# Antibody Fv against an Acinetobacter HTH asnC-type domain-containing protein

Target sequence: MNVSIAQQNERIDNRILNALRIEDRLSRVALAKKTGLDLEDVKISIQRLKKQGYVETRGSACFLTELAEDVCF

Starting heavy chain (HC) and light chain (LC), each numbered sequentially: VH: QVQLVQSGAEVKKPGASVKVSCKASGYTFADYALHWVRQAPGQGLEWMGYIYPKKGIIKYNEKFKGKATMTSDTSASTAYMELSSLRSDDTAVYYCARVRYRGSKASVYWGQGTTVTVSS VL: DIVMTQSPSTLSASVGDRVTITCKASQSFNMDRAWYQQKPGKAPKLLISDTTNLQSGVPSRFSGSGSGTEFTLTISSLQPDDFATYFCQQTFYGPPTFGQGTKLEIK

Predicted starting complex, target first:
Amino acid sequence: MNVSIAQQNERIDNRILNALRIEDRLSRVALAKKTGLDLEDVKISIQRLKKQGYVETRGSACFLTELAEDVCF
Amino acid sequence: QVQLVQSGAEVKKPGASVKVSCKASGYTFADYALHWVRQAPGQGLEWMGYIYPKKGIIKYNEKFKGKATMTSDTSASTAYMELSSLRSDDTAVYYCARVRYRGSKASVYWGQGTTVTVSS
Amino acid sequence: DIVMTQSPSTLSASVGDRVTITCKASQSFNMDRAWYQQKPGKAPKLLISDTTNLQSGVPSRFSGSGSGTEFTLTISSLQPDDFATYFCQQTFYGPPTFGQGTKLEIK
Repeated sequence: MNVSIAQQNERIDNRILNALRIEDRLSRVALAKKTGLDLEDVKISIQRLKKQGYVETRGSACFLTELAEDVCF
Repeated sequence: QVQLVQSGAEVKKPGASVKVSCKASGYTFADYALHWVRQAPGQGLEWMGYIYPKKGIIKYNEKFKGKATMTSDTSASTAYMELSSLRSDDTAVYYCARVRYRGSKASVYWGQGTTVTVSS
Repeated sequence: DIVMTQSPSTLSASVGDRVTITCKASQSFNMDRAWYQQKPGKAPKLLISDTTNLQSGVPSRFSGSGSGTEFTLTISSLQPDDFATYFCQQTFYGPPTFGQGTKLEIK
């Protein structure tokens, strides 16, 4: 079965969300190191997650929103 | 204390629709997402989606798009799920649940469940 | 979607027995694993989150372990109150999936 771009994006996004659930206030560089993801994939993922309301940023730091705490069933 | 109280059992014929309610108390309704989960008789649980009233965000499990419609009424602290074009394999107990994860700790509050039976 | 497969489907055991329920995931990646207990006519109760985290009020005879695609729930000394159906779950920010359940019968 072919892995779609959407499925690949979801896998990347979930790895970032899980890292931030354990330790927030991470930079995109720190997220890349902790997840093993390429930095460009992390940057694009943070943009998607902000649009979905799961992540906020303040300067270089990334944070989970209250919504993100409620949607991990 | 957090409570989720659901509407009563329903018996429906194939092709009909049903609307299940979930009334919340003991917390600020709009501040939390509310999930819907179903359980067919003798089966495991299936996640259907969530509604987050504060931001008006709704997420469906792709499997239930077109079957389920989630809404809420913040003034009544109540979430709703409507199921359309019912089939016998929609027979299940339908639960609402409030979930919160902080770090490695989780809390889950469940409604008592609403039995929907679809039979000819 | 990640398929969760539990074994056994039904388990009969005596009070005082050590029992183990196993769950296998169809894929492995960094995510939470959870265990729920459900008694007839009631909503599920979360027992363990994050693979090993025992929830408040859950007796210490319950424990969780595992990594990769396989994880387990263990009851070290079965009590009468433990009669129930048990479900494993993988949890993450996509659609969560649950095992089909294990019915634990106590004689």

All structures and changes in binding here come from prediction, not from measurement.

## The target helices around N14 and D70

The first candidate combines HC Y52M with HC A97M and scores far below the starting design, which remains the baseline. HC Y52 in CDR-H2 rests against target L67, and HC A97 in CDR-H3 against target F73. The variant cannot be placed reliably on the target, so its contacts offer no explanation, and either methionine could be responsible.

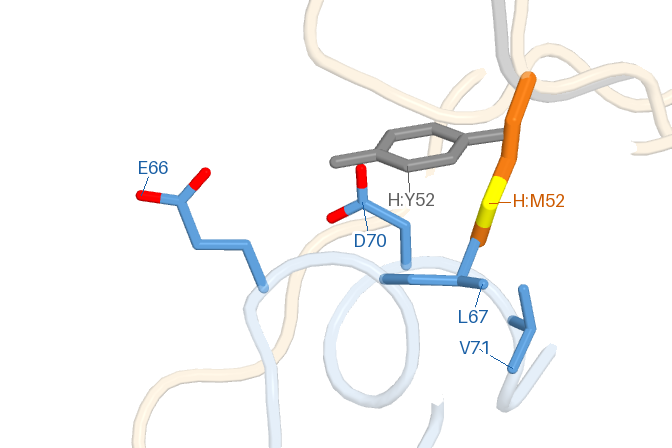
HC Y52M is laid onto the earlier pose, with the old side chain gray, the new one orange and target E66, L67, D70 and V71 blue. Each close-up shows one of several predicted models, with close polar atoms joined by dashes; a bond that most other predictions lack is treated as absent in the text.

LC F92Y scores above the baseline and is carried forward. The phenylalanine in CDR-L3 lies against target N14, and tyrosine keeps that contact while also reaching E10. The added hydroxyl probably suits this polar face of the helix.

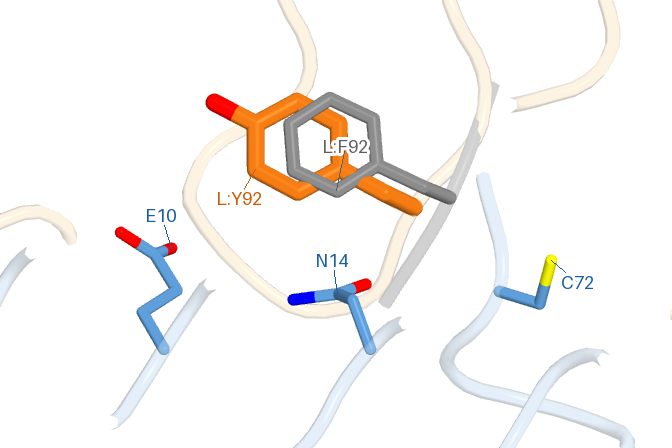
LC F92Y is shown with target E10, N14 and C72.

With HC Y32R and LC T91V, the next candidate scores above the baseline, and both replacements stay. HC Y32 in CDR-H1 only grazes target D70, whereas arginine lies against it and forms a salt bridge. LC V91, like the threonine before it, makes only marginal contact with target C72 and F73. The new charge pair is a plausible source of the gain, but this candidate does not separate the two replacements.

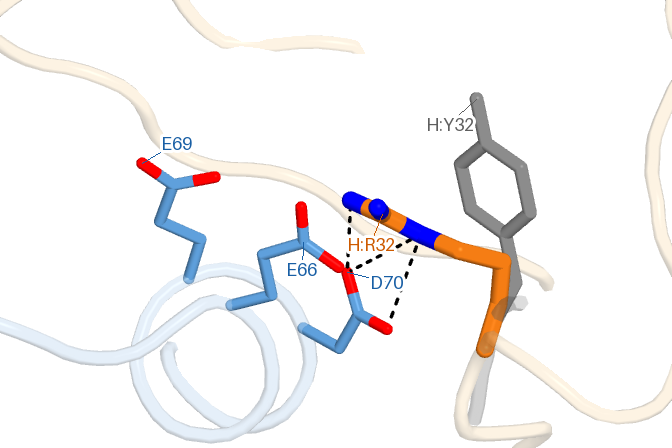
HC Y32R appears beside target E66, E69 and D70.

LC F29Y together with LC P96A scores above the baseline and takes its place. In CDR-L1, LC F29 touches target R11, while tyrosine spans E10, R11 and N14 and hydrogen-bonds to E10. LC A96 keeps the proline's contact with target F73, and LC V91 settles against C72. The pair comes out ahead despite losing the salt bridge from LC D50 to target R21 and the hydrogen bonds from LC Q27 to target R11 and LC Y92 to target E10.

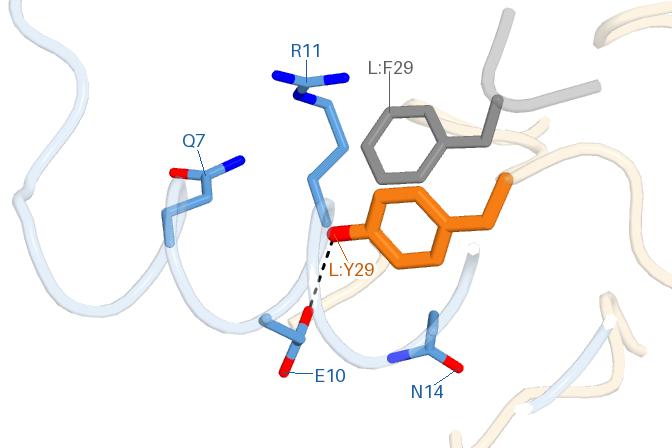
LC F29Y is drawn with target Q7, E10, R11 and N14.

## CDR-L3 and the surroundings of target F73

Pairing HC V99T with LC Y93F gives a candidate that scores far below the baseline. HC T99 still touches target F73 and adds hydrogen bonds to the backbone of D70 and C72. LC F93 keeps the tyrosine's contacts with target N14, L17, A68 and C72. These contacts do not explain the drop, though a polar group beside the target's F73 ring or the missing tyrosine hydroxyl may be costly.

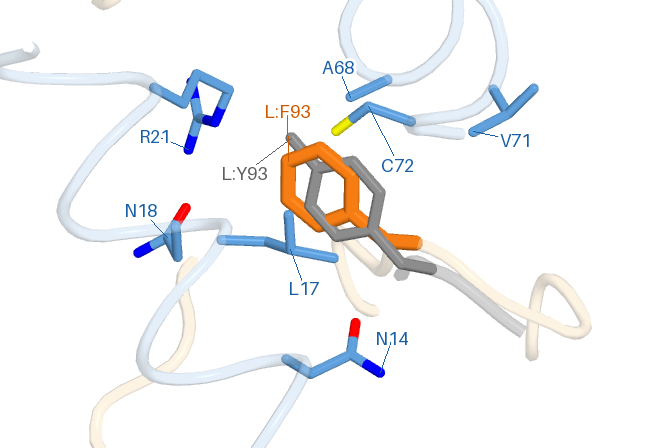
LC Y93F is shown among target N14, L17, A68 and C72.

LC Y29L with LC Y93F scores far below the baseline. LC F93 again preserves the old contacts, but LC L29 holds only target R11, giving up N14 and the contact and hydrogen bond with E10. Leucine seems too short to cover this stretch of helix, although its share of the loss is not isolated here.

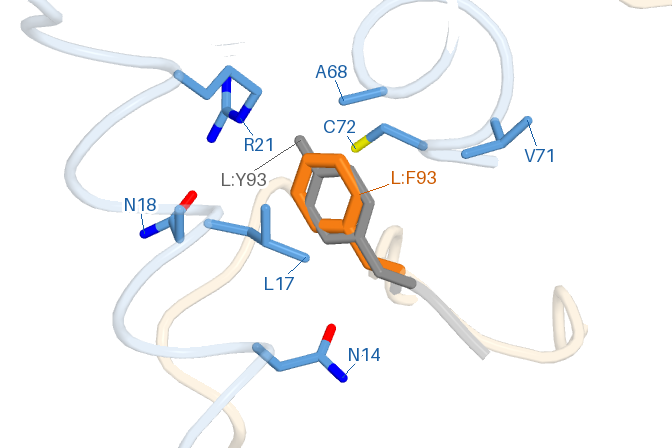
LC Y93F appears with nearby target residues, including N14, L17, A68 and C72.

The candidate carrying HC Y52W and LC P95D scores far below the baseline. Tryptophan meets target L67 just as tyrosine does. LC P95 only brushes target E10, and aspartate puts a negative charge close to that glutamate. Repulsion is a reasonable explanation, though the bulkier tryptophan may also matter. New hydrogen bonds from LC Y92 to target N14 and LC G94 to target V71 do not compensate.

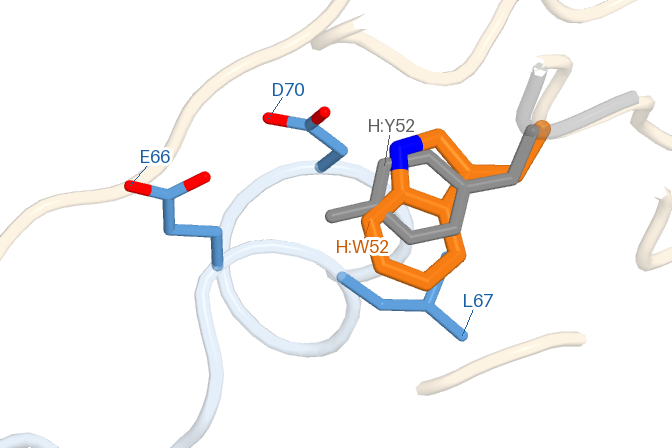
HC Y52W is drawn beside target E66, L67 and D70.

LC Q89F plus LC P95Y scores far below the baseline. LC Q89 touches target F73 and hydrogen-bonds to its backbone, whereas phenylalanine finds no lasting contact. LC Y95 hardly reaches target E10. The binder shifts, gaining hydrogen bonds to target Y54 and D13 while HC H35, W47 and V99 all lose F73. A large ring in place of the glutamine may disrupt the pocket that both chains form around that residue.

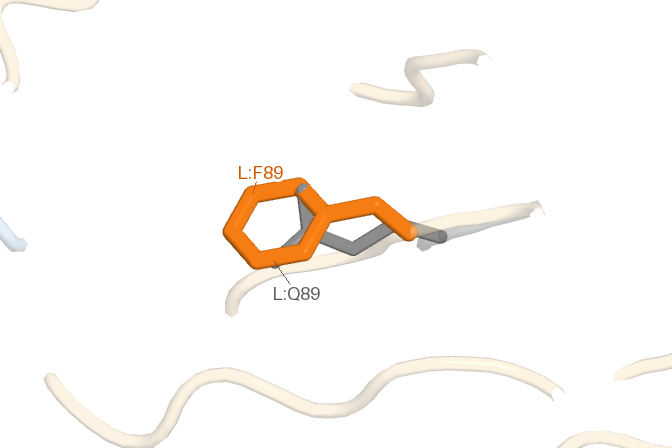
LC Q89F is shown with the old binder laid onto the new pose and no target residue near enough to draw.

Restoring two starting residues, through HC R32Y and LC Y92F, scores below the baseline. HC R32 now forms salt bridges with both target E69 and D70, and tyrosine trades these for a faint touch on D70. LC F92 retains the contact with target N14 and a backbone hydrogen bond with F73. The lost charge pairs probably contribute, but so may the hydroxyl of LC Y92, which helps on its own in the earlier comparison.

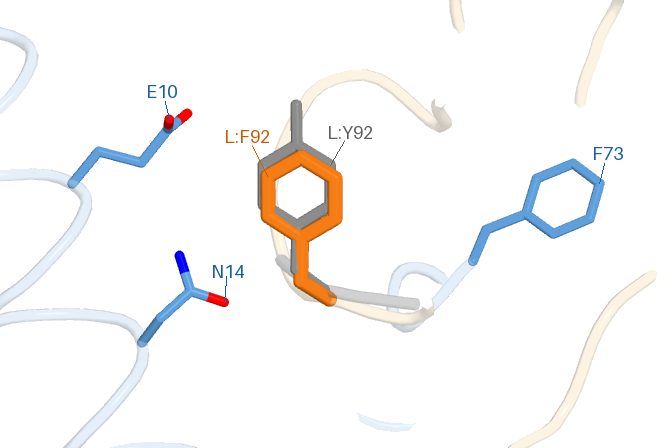
LC Y92F appears with target E10, N14 and F73.

When LC Q90I and LC A96R are combined, the candidate scores far below the baseline. LC position 90 has little contact with target F73 either way. LC R96 keeps the alanine's contact with F73 and adds a hydrogen bond to the backbone of target V71, but LC Q89 no longer rests against F73. A long, charged side chain may fit poorly in this largely nonpolar pocket, or isoleucine may disturb the loop.

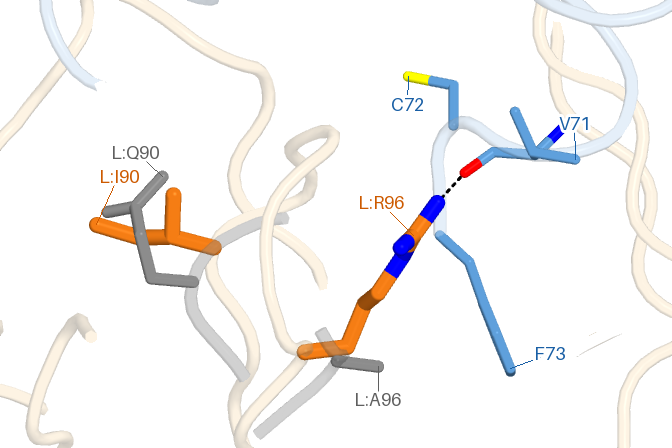
LC A96R and LC Q90I are drawn with target V71, C72 and F73.

## CDR-L1 and target E10

HC V99I with LC Y29F scores below the baseline. Isoleucine preserves the valine's contact with target F73. LC F29 still covers target E10, R11 and N14, but has no hydroxyl to bond with E10. That missing bond is the visible difference, although extra bulk at HC position 99 could also count.

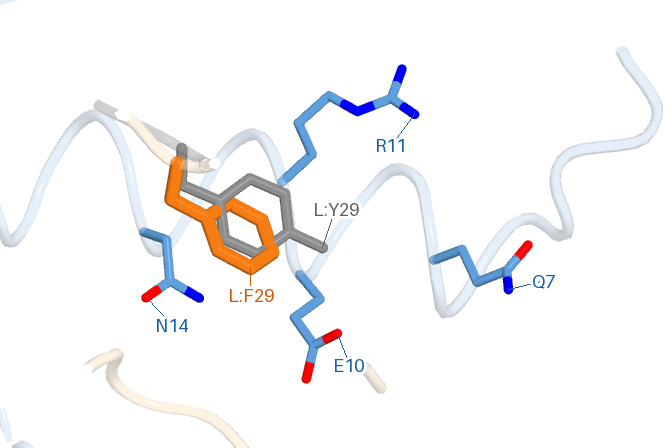
LC Y29F is shown beside target Q7, E10, R11 and N14.

On its own, LC Y29L scores far below the baseline. Leucine makes no stable contact with the target, so the tyrosine's hold on E10, R11 and N14 disappears. This replacement is thus enough for a large loss without LC Y93F. Phenylalanine fares less badly, even alongside another replacement, which suggests that the aromatic ring itself matters.

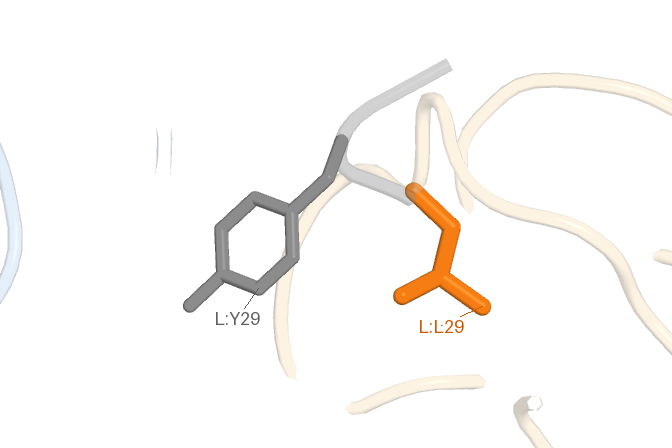
LC Y29L appears with the old binder laid onto the new pose, with no target residue close enough to show.

## The target segment from E69 to F73

The single replacement LC V91T scores below the baseline. Valine touches target C72 and F73, while threonine keeps only C72. The two side chains are similar in shape, so the result points to a preference for a methyl over a hydroxyl here. It also shows that LC V91 contributes in its own right.

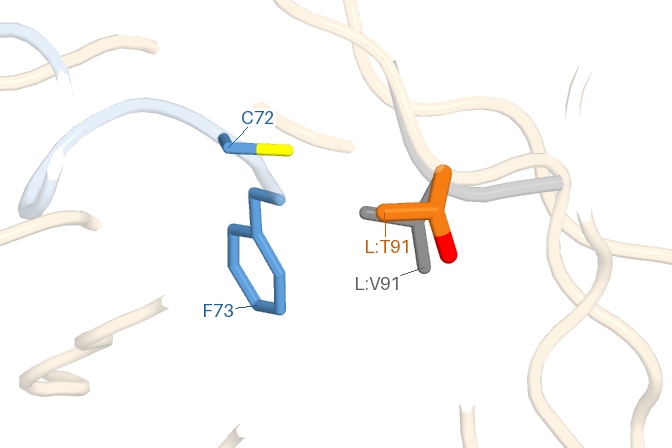
LC V91T is drawn next to target C72 and F73.

HC R102K scores about level with the baseline and is not kept. Arginine and lysine both lie against target E69 from CDR-H3, so either long, positive side chain appears to serve.

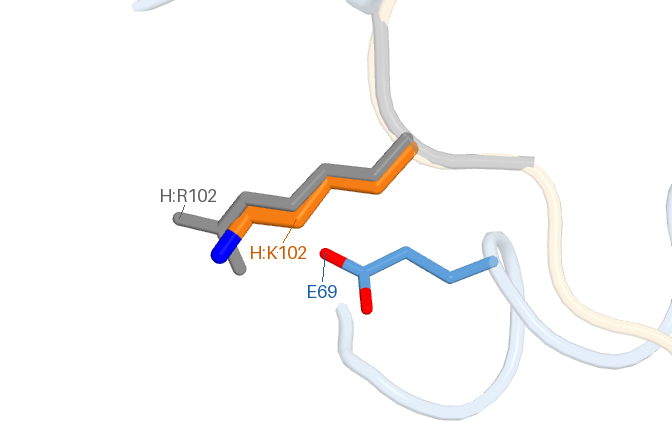
HC R102K is shown with target E69.

A candidate with HC K59H and LC V91L scores roughly the same as the baseline, which stays in place. Histidine loses the lysine's faint contact with target Y54, and leucine keeps the valine's contacts with C72 and F73. Target R21 exchanges its salt bridge with LC D32 for a hydrogen bond with HC Y101. LC position 91 seems to accept a larger nonpolar residue, unless opposing effects cancel.

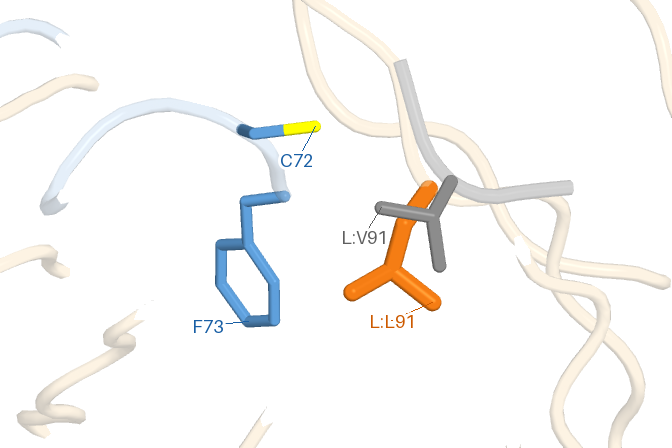
LC V91L appears beside target C72 and F73.

## The interface as a whole

The best design carries HC Y32R and LC F29Y, T91V, F92Y and P96A. It scores far above the starting design, and its interface is predicted with confidence.

Its sequences: VH: QVQLVQSGAEVKKPGASVKVSCKASGYTFADRALHWVRQAPGQGLEWMGYIYPKKGIIKYNEKFKGKATMTSDTSASTAYMELSSLRSDDTAVYYCARVRYRGSKASVYWGQGTTVTVSS VL: DIVMTQSPSTLSASVGDRVTITCKASQSYNMDRAWYQQKPGKAPKLLISDTTNLQSGVPSRFSGSGSGTEFTLTISSLQPDDFATYFCQQVYYGPATFGQGTKLEIK

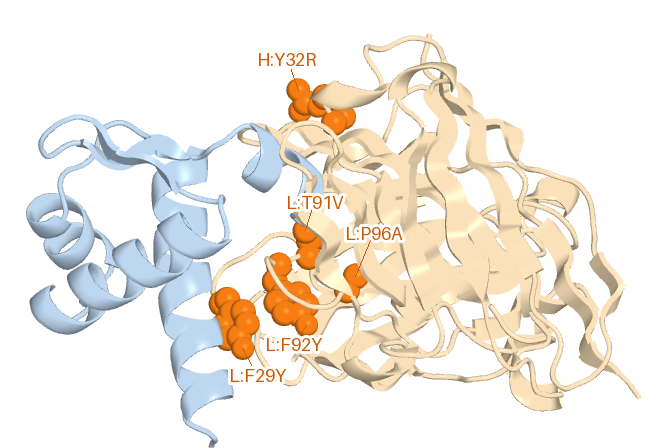
The whole complex shows the target in pale blue and the binder in pale orange, with side chains that differ from the start as orange spheres.

The predictions favor a mostly nonpolar pocket for target F73, lined by HC H35, W47, V99 and W110 and LC Q89, V91, A96 and F98. Valine, or apparently leucine, suits LC position 91 better than threonine, and glutamine at LC 89 supplies a hydrogen bond to the target backbone.

Along the target's E10–N14 helix, they favor tyrosine at LC 29, where ring and hydroxyl both make contacts, and at LC 92. LC Y93 spans from this helix to target A68 and C72. The acidic target residues E66, E69 and D70 are met by positive side chains at HC 32, 54, 100 and 102, while HC Y50 and Y52 cover target L67.

For predicted binding, the clearest replacement to avoid is leucine at LC 29. Bulky residues at LC 89 or 96, a negative charge at LC 95 near target E10, and changes to HC Y52, HC V99 or LC Y93 also look unfavorable, although that evidence comes only from paired replacements.